The target is a TfoX C-terminal domain-containing protein from the Bacteroidota/Chlorobiota group.

Target sequence: MSKKKIKNTALQKIKNLGPVSTIWLNSIDVHTIDDIKKLGPIVIYHMLKAHGYNVNILMVYALQGAIMDCHWNEIPDKLKKEFQKEIKNNSMKFI

Starting antibody Fv, with heavy (H:) and light (L:) chains each numbered sequentially: VH: EVQLQQSGAELVRAGSSVKMSCKASGYTFTDGIMNWVKQRPGQGLEWIGYIIPSKGRTKYNEKFKGKTTLTVDKSSSTAYMQLRSLTSEDSAVYFCARYPKLFEDANTNYWGQGTTLTVSS VL: DIQMTQTTSSLSASLGDRVTISCRASQDIFGALNWYQQKPDGTVKLLIYYADNLASGVPSRFSGSGSGTDYSLTISNLEQEDIATYFCQQLLDEPYTFGGGTKLEIK

The predicted pose of the binder on its target:
Amino acid sequence: MSKKKIKNTALQKIKNLGPVSTIWLNSIDVHTIDDIKKLGPIVIYHMLKAHGYNVNILMVYALQGAIMDCHWNEIPDKLKKEFQKEIKNNSMKFI
Amino acid sequence: EVQLQQSGAELVRAGSSVKMSCKASGYTFTDGIMNWVKQRPGQGLEWIGYIIPSKGRTKYNEKFKGKTTLTVDKSSSTAYMQLRSLTSEDSAVYFCARYPKLFEDANTNYWGQGTTLTVSS
Amino acid sequence: DIQMTQTTSSLSASLGDRVTISCRASQDIFGALNWYQQKPDGTVKLLIYYADNLASGVPSRFSGSGSGTDYSLTISNLEQEDIATYFCQQLLDEPYTFGGGTKLEIK
């Protein structure tokens, strides 16, 4: 019945993503890999957290891996550390 | 029903090599990452490394580089771990464990029953 | 390497009790933590993945919580079958280290 269910199939076939993450992404109006690329993993992570989903930094790795077409644990270590720093700094930025 | 069936117990001499297996069933073998874990008697768990079956790509805990080789046979859905230059320190139970896609399928992290390795000194 | 510390190596409790098992990381692991149960026969199963997600088929009396460096596994209404050793594992950075384990016994 929902047109969003049909779009979910495309995302859930992308590396590191599946049915659960696709439902979560659709709930914040992210439907395509191009949407993921446009917003970037960090912005999406914060949107998911603000929407009440229980995500952690591994969701950032998953989204970046989806962009790069690699498994989440295979993104470059340097990039992993940059994401860790960025998430830690952003949680402090609200003041 | 996901199953990881590990090969039987091994008794080997120090200095030799051993190769143990972990046969997967009940899921698409290439959809996960296969981890290997060591447990010595009276000690905790130690992560050895993993292999990504679709690519054959491996990552090792530095402690096990040079000691351990991880491989897969995709046609039989089987992962292998070889240990070389065995010493009594290698006597342990060895587990394979499948890890799922992140946040998906609630429970796709499955452990094999373990393979007991005894290295005679 | 990220050190994972379970300061309580052994814990005794009564049936029906609520118990909490702690796990502390040497640095922020951003919720990238699993909890495992090892039964006395040596079999291991996943209980909690990514800090607080209950694995399928695990009773709802198990729960996980925490963030940053401090994480907990809680068992409410303790049952006989919960006799086991409980391990945490961090999944943030390689090597993916385990805590030393907490052995749970029933009084």

Every structure, gain, loss and unchanged result described here is a computed prediction, not a measurement.

## Candidate 1: L:L91Y

The first substitution puts tyrosine at L:L91 in CDR-L3, where leucine only grazes the target's L58 and W72. It is predicted to impair binding, so the starting design remains the reference, the design to beat.

The tyrosine settles against L58, but L:Y50 loses that same residue, H:F103 loses V55, and the L:G31 backbone no longer hydrogen-bonds to N56. The larger ring probably makes its contact by displacing its neighbours.

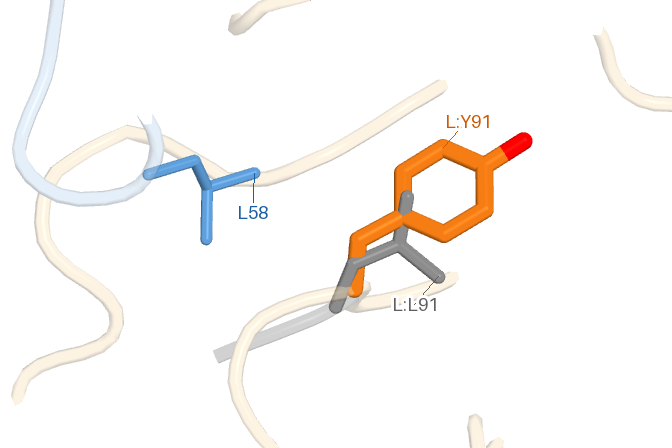
L:L91Y beside target L58, with the old side chain in gray, the new one in orange and the target in blue. Each close-up shows one of several predicted models, with close polar atoms joined by dashes; a bond that most other predictions lack is treated as absent in the text.

## Candidate 2: H:Y50F

H:Y50 in CDR-H2 rests against the target's N73 and hydrogen-bonds to it. Changing it to phenylalanine removes only the hydroxyl. The modelled interaction gets weaker.

The ring still touches N73, but the hydrogen bond is gone, and H:E104 loses its backbone bonds to the target's G18 and V20. The hydroxyl may help hold the heavy chain in position.

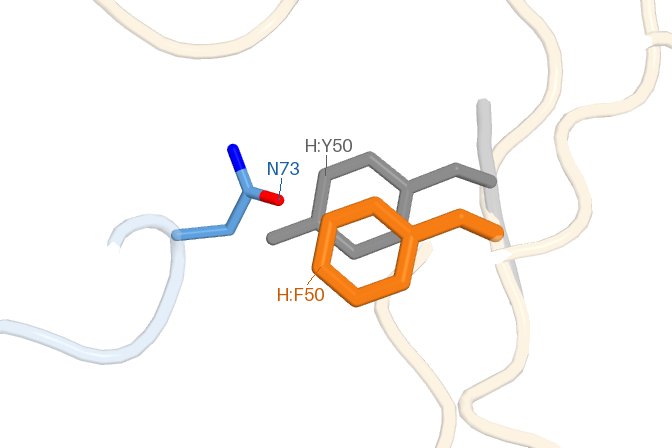
H:Y50F with target N73.

## Candidate 3: L:A32Y

In CDR-L1, the methyl group of L:A32 lies against the target's L58. Replacing it with tyrosine gives a large predicted loss.

No reliable binding arrangement emerges, so there are no new contacts to interpret. A plausible explanation is that the space beside L58 cannot hold an aromatic ring.

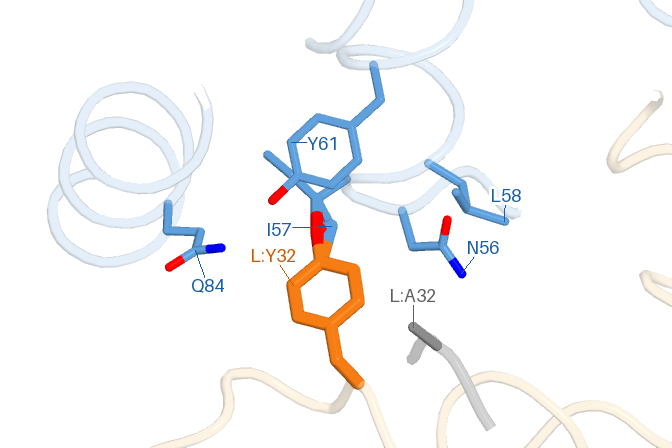
L:A32Y with target N56, I57, L58, Y61 and Q84.

## Candidate 4: H:E104D

H:E104 in CDR-H3 hydrogen-bonds to the target backbone at G18, V20 and S21, and to the S21 side chain. Aspartate offers the same charge on a shorter stem. The substitution is predicted to be beneficial, and this candidate becomes the reference.

Aspartate keeps those bonds and adds close packing with S21. These target residues lie at the start of a helix, where exposed backbone NH groups welcome a carboxylate. The shorter side chain probably fills that role with less flexibility to give up.

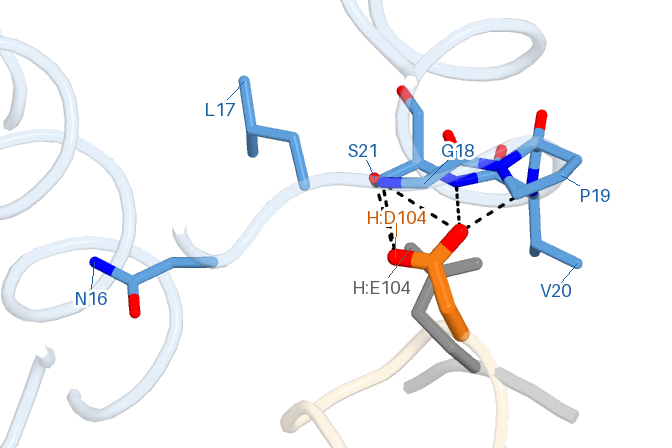
H:E104D with target N16, L17, G18, P19, V20 and S21.

## Candidate 5: L:N53T

Here threonine replaces L:N53, a CDR-L2 residue that hydrogen-bonds to the target's N54 in the reference. The predicted effect is neutral, and the substitution is not kept.

Threonine bonds to N54 as well, suggesting that either small polar side chain can do this job.

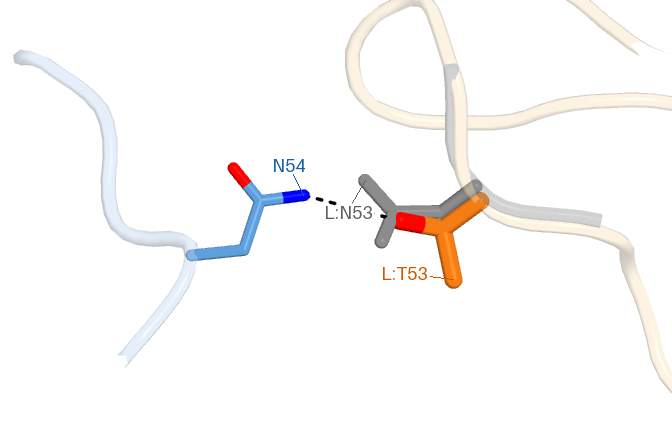
L:N53T with target N54.

## Candidate 6: L:A32F

L:A32, the alanine against target L58, now becomes phenylalanine. This is predicted to be strongly deleterious.

As with tyrosine, the complex cannot be modelled with confidence. Since the ring is poorly tolerated with or without a hydroxyl, bulk is the likely problem.

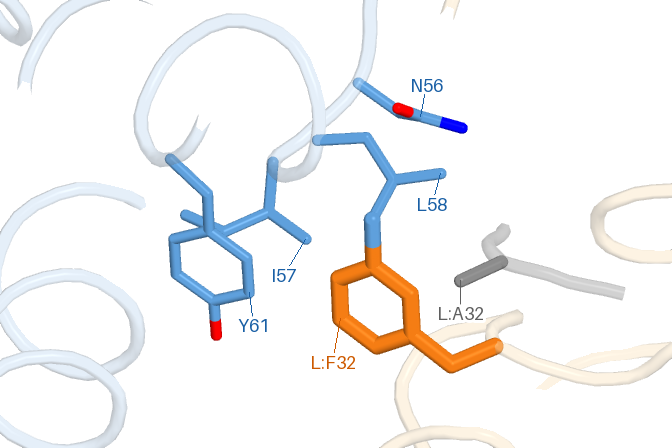
L:A32F with target N56, I57, L58 and Y61.

## Candidate 7: H:D104L

Leucine is similar in shape to aspartate but nonpolar. It goes in at H:D104, which hydrogen-bonds to the target's G18, V20 and S21. The modelled interaction gets much weaker.

The leucine leaves that site and merely brushes M59. Neighbouring H:D105 takes over the backbone bonds to G18 and V20, while H:F103 loses W24, L58 and M59. The loop seems to shift to bring another carboxylate to the helix, sacrificing its hydrophobic contacts.

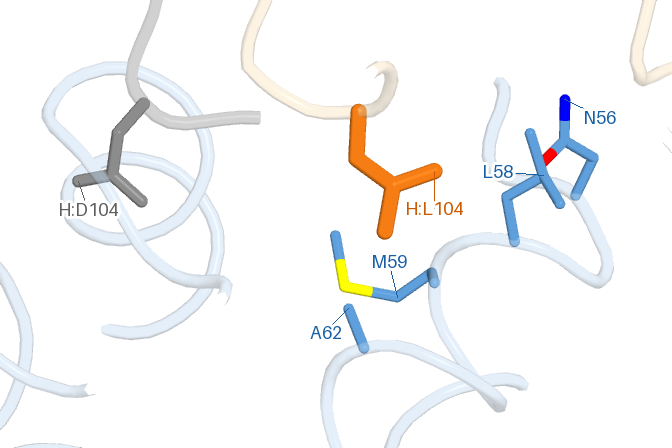
H:D104L with target N56, L58, M59 and A62, the old binder laid onto the new pose.

## Candidate 8: L:L92D

L:L92 in CDR-L3 leans on the target's Y61 in the reference. Swapping it for aspartate is predicted to impair binding severely.

The resulting structure is too uncertain to show what the aspartate touches. Most likely, a charge is costly where leucine covered an aromatic surface, since it must shed water without an obvious partner.

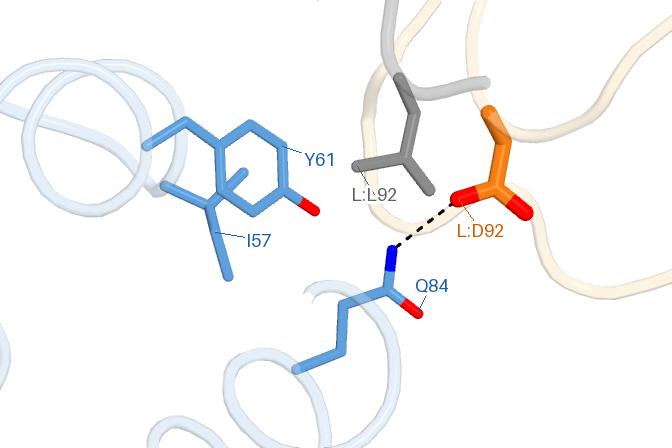
L:L92D with target I57, Y61 and Q84.

## Candidate 9: H:L102S

H:L102 in CDR-H3 makes hydrophobic contact with the target's L58, A62 and W72. This candidate trades it for small, polar serine. The result is a predicted gain, and H:L102S joins H:E104D in the reference.

Serine gives up those contacts and touches N16 instead. Elsewhere, L:L92 gains the target's I57, while L:E94 comes near the like-charged D77. The contacts alone do not explain the gain, though a smaller residue may let the loop settle more comfortably.

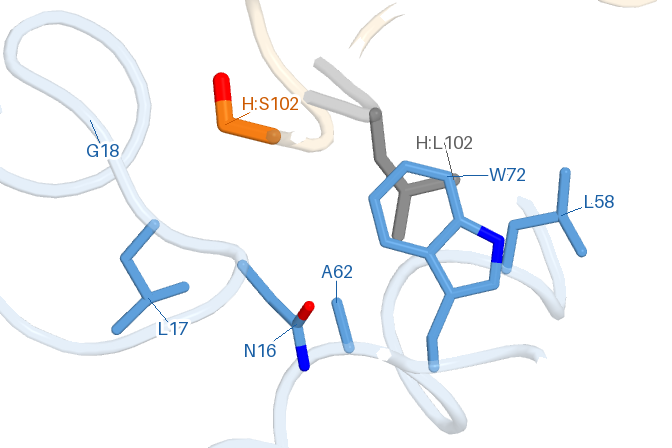
H:L102S with target N16, L17, G18, L58, A62 and W72.

## Candidate 10: H:Y50G

In the current reference, H:Y50 touches the target's N73 without a hydrogen bond. Glycine removes the side chain entirely, and the substitution is predicted to be deleterious.

Glycine makes no lasting contact. H:I52 and H:K55 engage the target's E74, the latter through a salt bridge, but L:Y96 loses N73 and L:N53 loses its bond to N54. Together with the phenylalanine result, this suggests that the whole tyrosine helps seat the antibody.

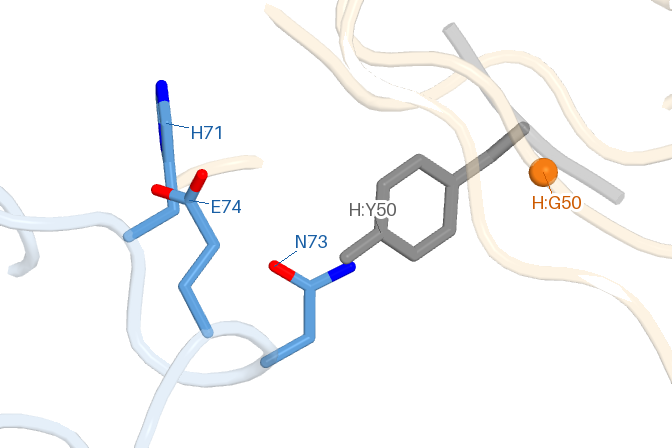
H:Y50G with target H71, N73 and E74.

## Candidate 11: L:A32V

Valine is the next substitution at L:A32, adding a little branched bulk against target L58. Predicted binding is essentially unchanged, and alanine stays.

Valine keeps the L58 contact. The H:K101 backbone gains a hydrogen bond to the target's H71 and L:E94 moves away from D77, but L:L92 loses I57 and L:Y96 loses N73. A modest increase in size appears to fit, with the adjustments roughly cancelling.

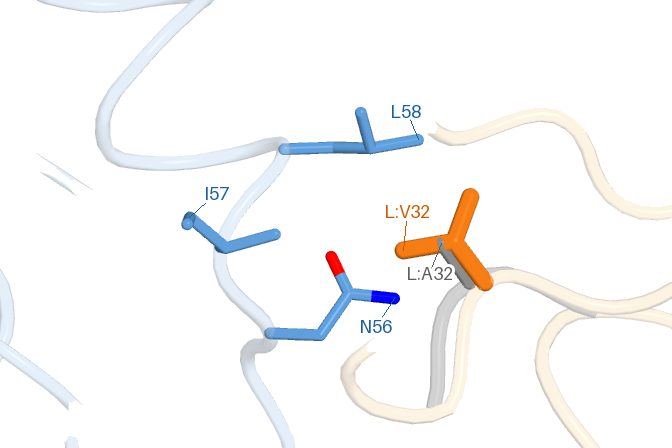
L:A32V with target N56, I57 and L58.

## Candidate 12: L:A32K

This candidate changes L:A32, still beside target L58, to long, flexible, positively charged lysine. A large loss is predicted.

Again there is no trustworthy model of the complex. Lysine would bring both length and charge to a hydrophobic contact. All the substitutions here point to a tight space suited to small nonpolar residues.

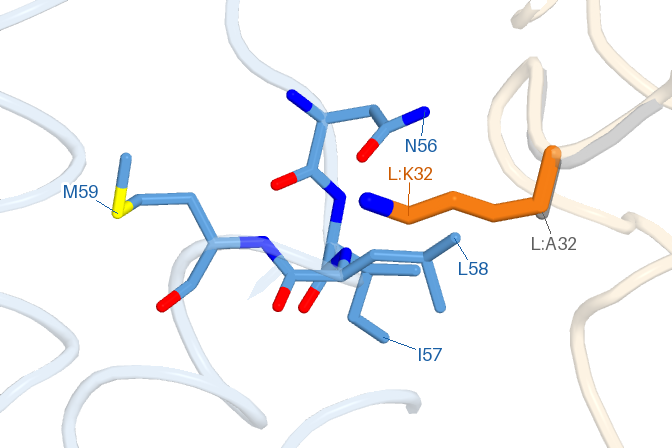
L:A32K with target N56, I57, L58 and M59, the variant laid onto the earlier design's pose.

## Candidate 13: H:D104S

H:D104, hydrogen-bonded to the target's G18, V20 and S21, becomes serine, which is polar but uncharged. Predicted binding falls sharply.

Serine stays against the same residues but makes none of the hydrogen bonds. L:L92 also loses I57 and Q84, although H:Y50 regains its bond to N73. With glutamate and aspartate favored over both leucine and serine, the carboxylate appears to be what matters.

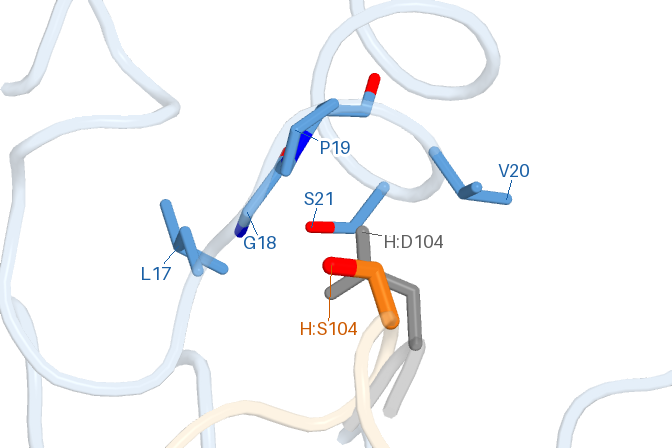
H:D104S with target L17, G18, P19, V20 and S21.

## Candidate 14: L:F30L

The ring of L:F30 in CDR-L1 lies across the target's I57, Q84 and I87. Leucine keeps the position hydrophobic but is smaller and not flat. The modelled interaction becomes far weaker.

Leucine touches the same residues and K88 too, so its contacts do not account for the loss. The ring may fit the surface more closely or brace its neighbours: without it, L:L92 loses Y61 and H:F103 loses V55.

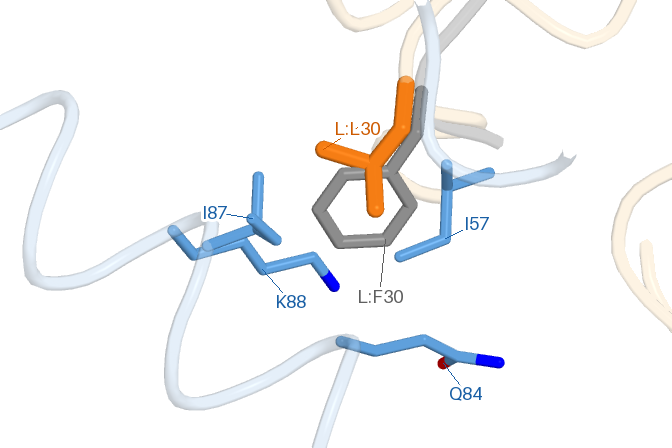
L:F30L with target I57, Q84, I87 and K88.

## Candidate 15: H:F103Y

H:F103 in CDR-H3 nestles among the target's W24, V55, L58 and M59, and its backbone hydrogen-bonds to that of N16. Tyrosine adds a hydroxyl to the ring. This is predicted to improve binding, and the substitution is kept.

Tyrosine retains all of these except V55, and forms hydrogen bonds to both the backbone and side chain of N56. The new bonds probably outweigh that loss and the loss of the bond between L:N53 and N54, because the hydroxyl finds a polar partner at the rim of a hydrophobic patch.

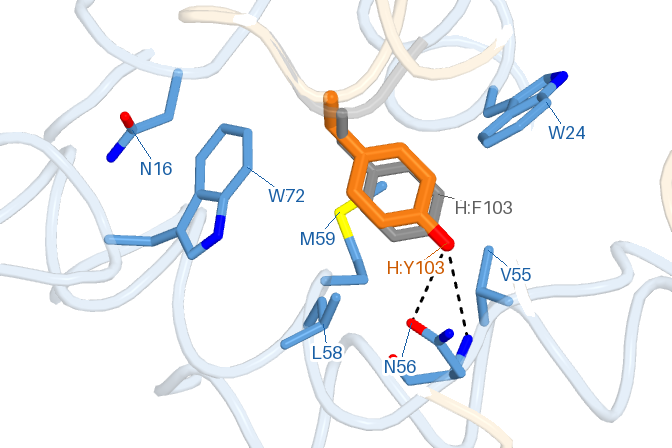
H:F103Y with target N16, W24, V55, N56, L58, M59 and W72.

## What the predictions favor

The best design carries H:L102S, H:F103Y and H:E104D, all in CDR-H3. Its interface is confidently modelled, and it is predicted to bind far better than the starting antibody.

Final sequence: VH: EVQLQQSGAELVRAGSSVKMSCKASGYTFTDGIMNWVKQRPGQGLEWIGYIIPSKGRTKYNEKFKGKTTLTVDKSSSTAYMQLRSLTSEDSAVYFCARYPKSYDDANTNYWGQGTTLTVSS VL: DIQMTQTTSSLSASLGDRVTISCRASQDIFGALNWYQQKPDGTVKLLIYYADNLASGVPSRFSGSGSGTDYSLTISNLEQEDIATYFCQQLLDEPYTFGGGTKLEIK

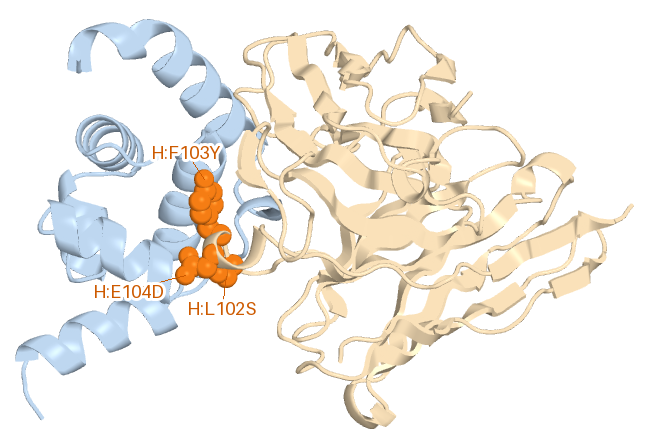
The final complex, with the target in pale blue, the binder in pale orange and the side chains that differ from the start as orange spheres.

In CDR-H3, the predictions favor a carboxylate at H:104, preferably aspartate, facing the start of the target helix around V20 and S21. Beside it, H:103 does best with a tyrosine that covers W24, L58 and M59 while hydrogen-bonding to N56. At H:102, serine is preferred to leucine despite giving up hydrophobic contacts.

On the light chain, they favor an aromatic ring at L:30 against the target's I57, Q84 and I87, a hydrophobic residue at L:92 against Y61, and alanine or valine at L:32 against L58. Asparagine and threonine serve about equally at L:53. Over in CDR-H2, tyrosine is preferred at H:50, beside the target's N73 and E74.

The changes to avoid, according to the predictions, are crowding target L58 with large side chains at L:32 or L:91, putting an acidic residue at L:92, trimming L:F30 or H:Y50, and above all in CDR-H3, removing the carboxylate at H:104.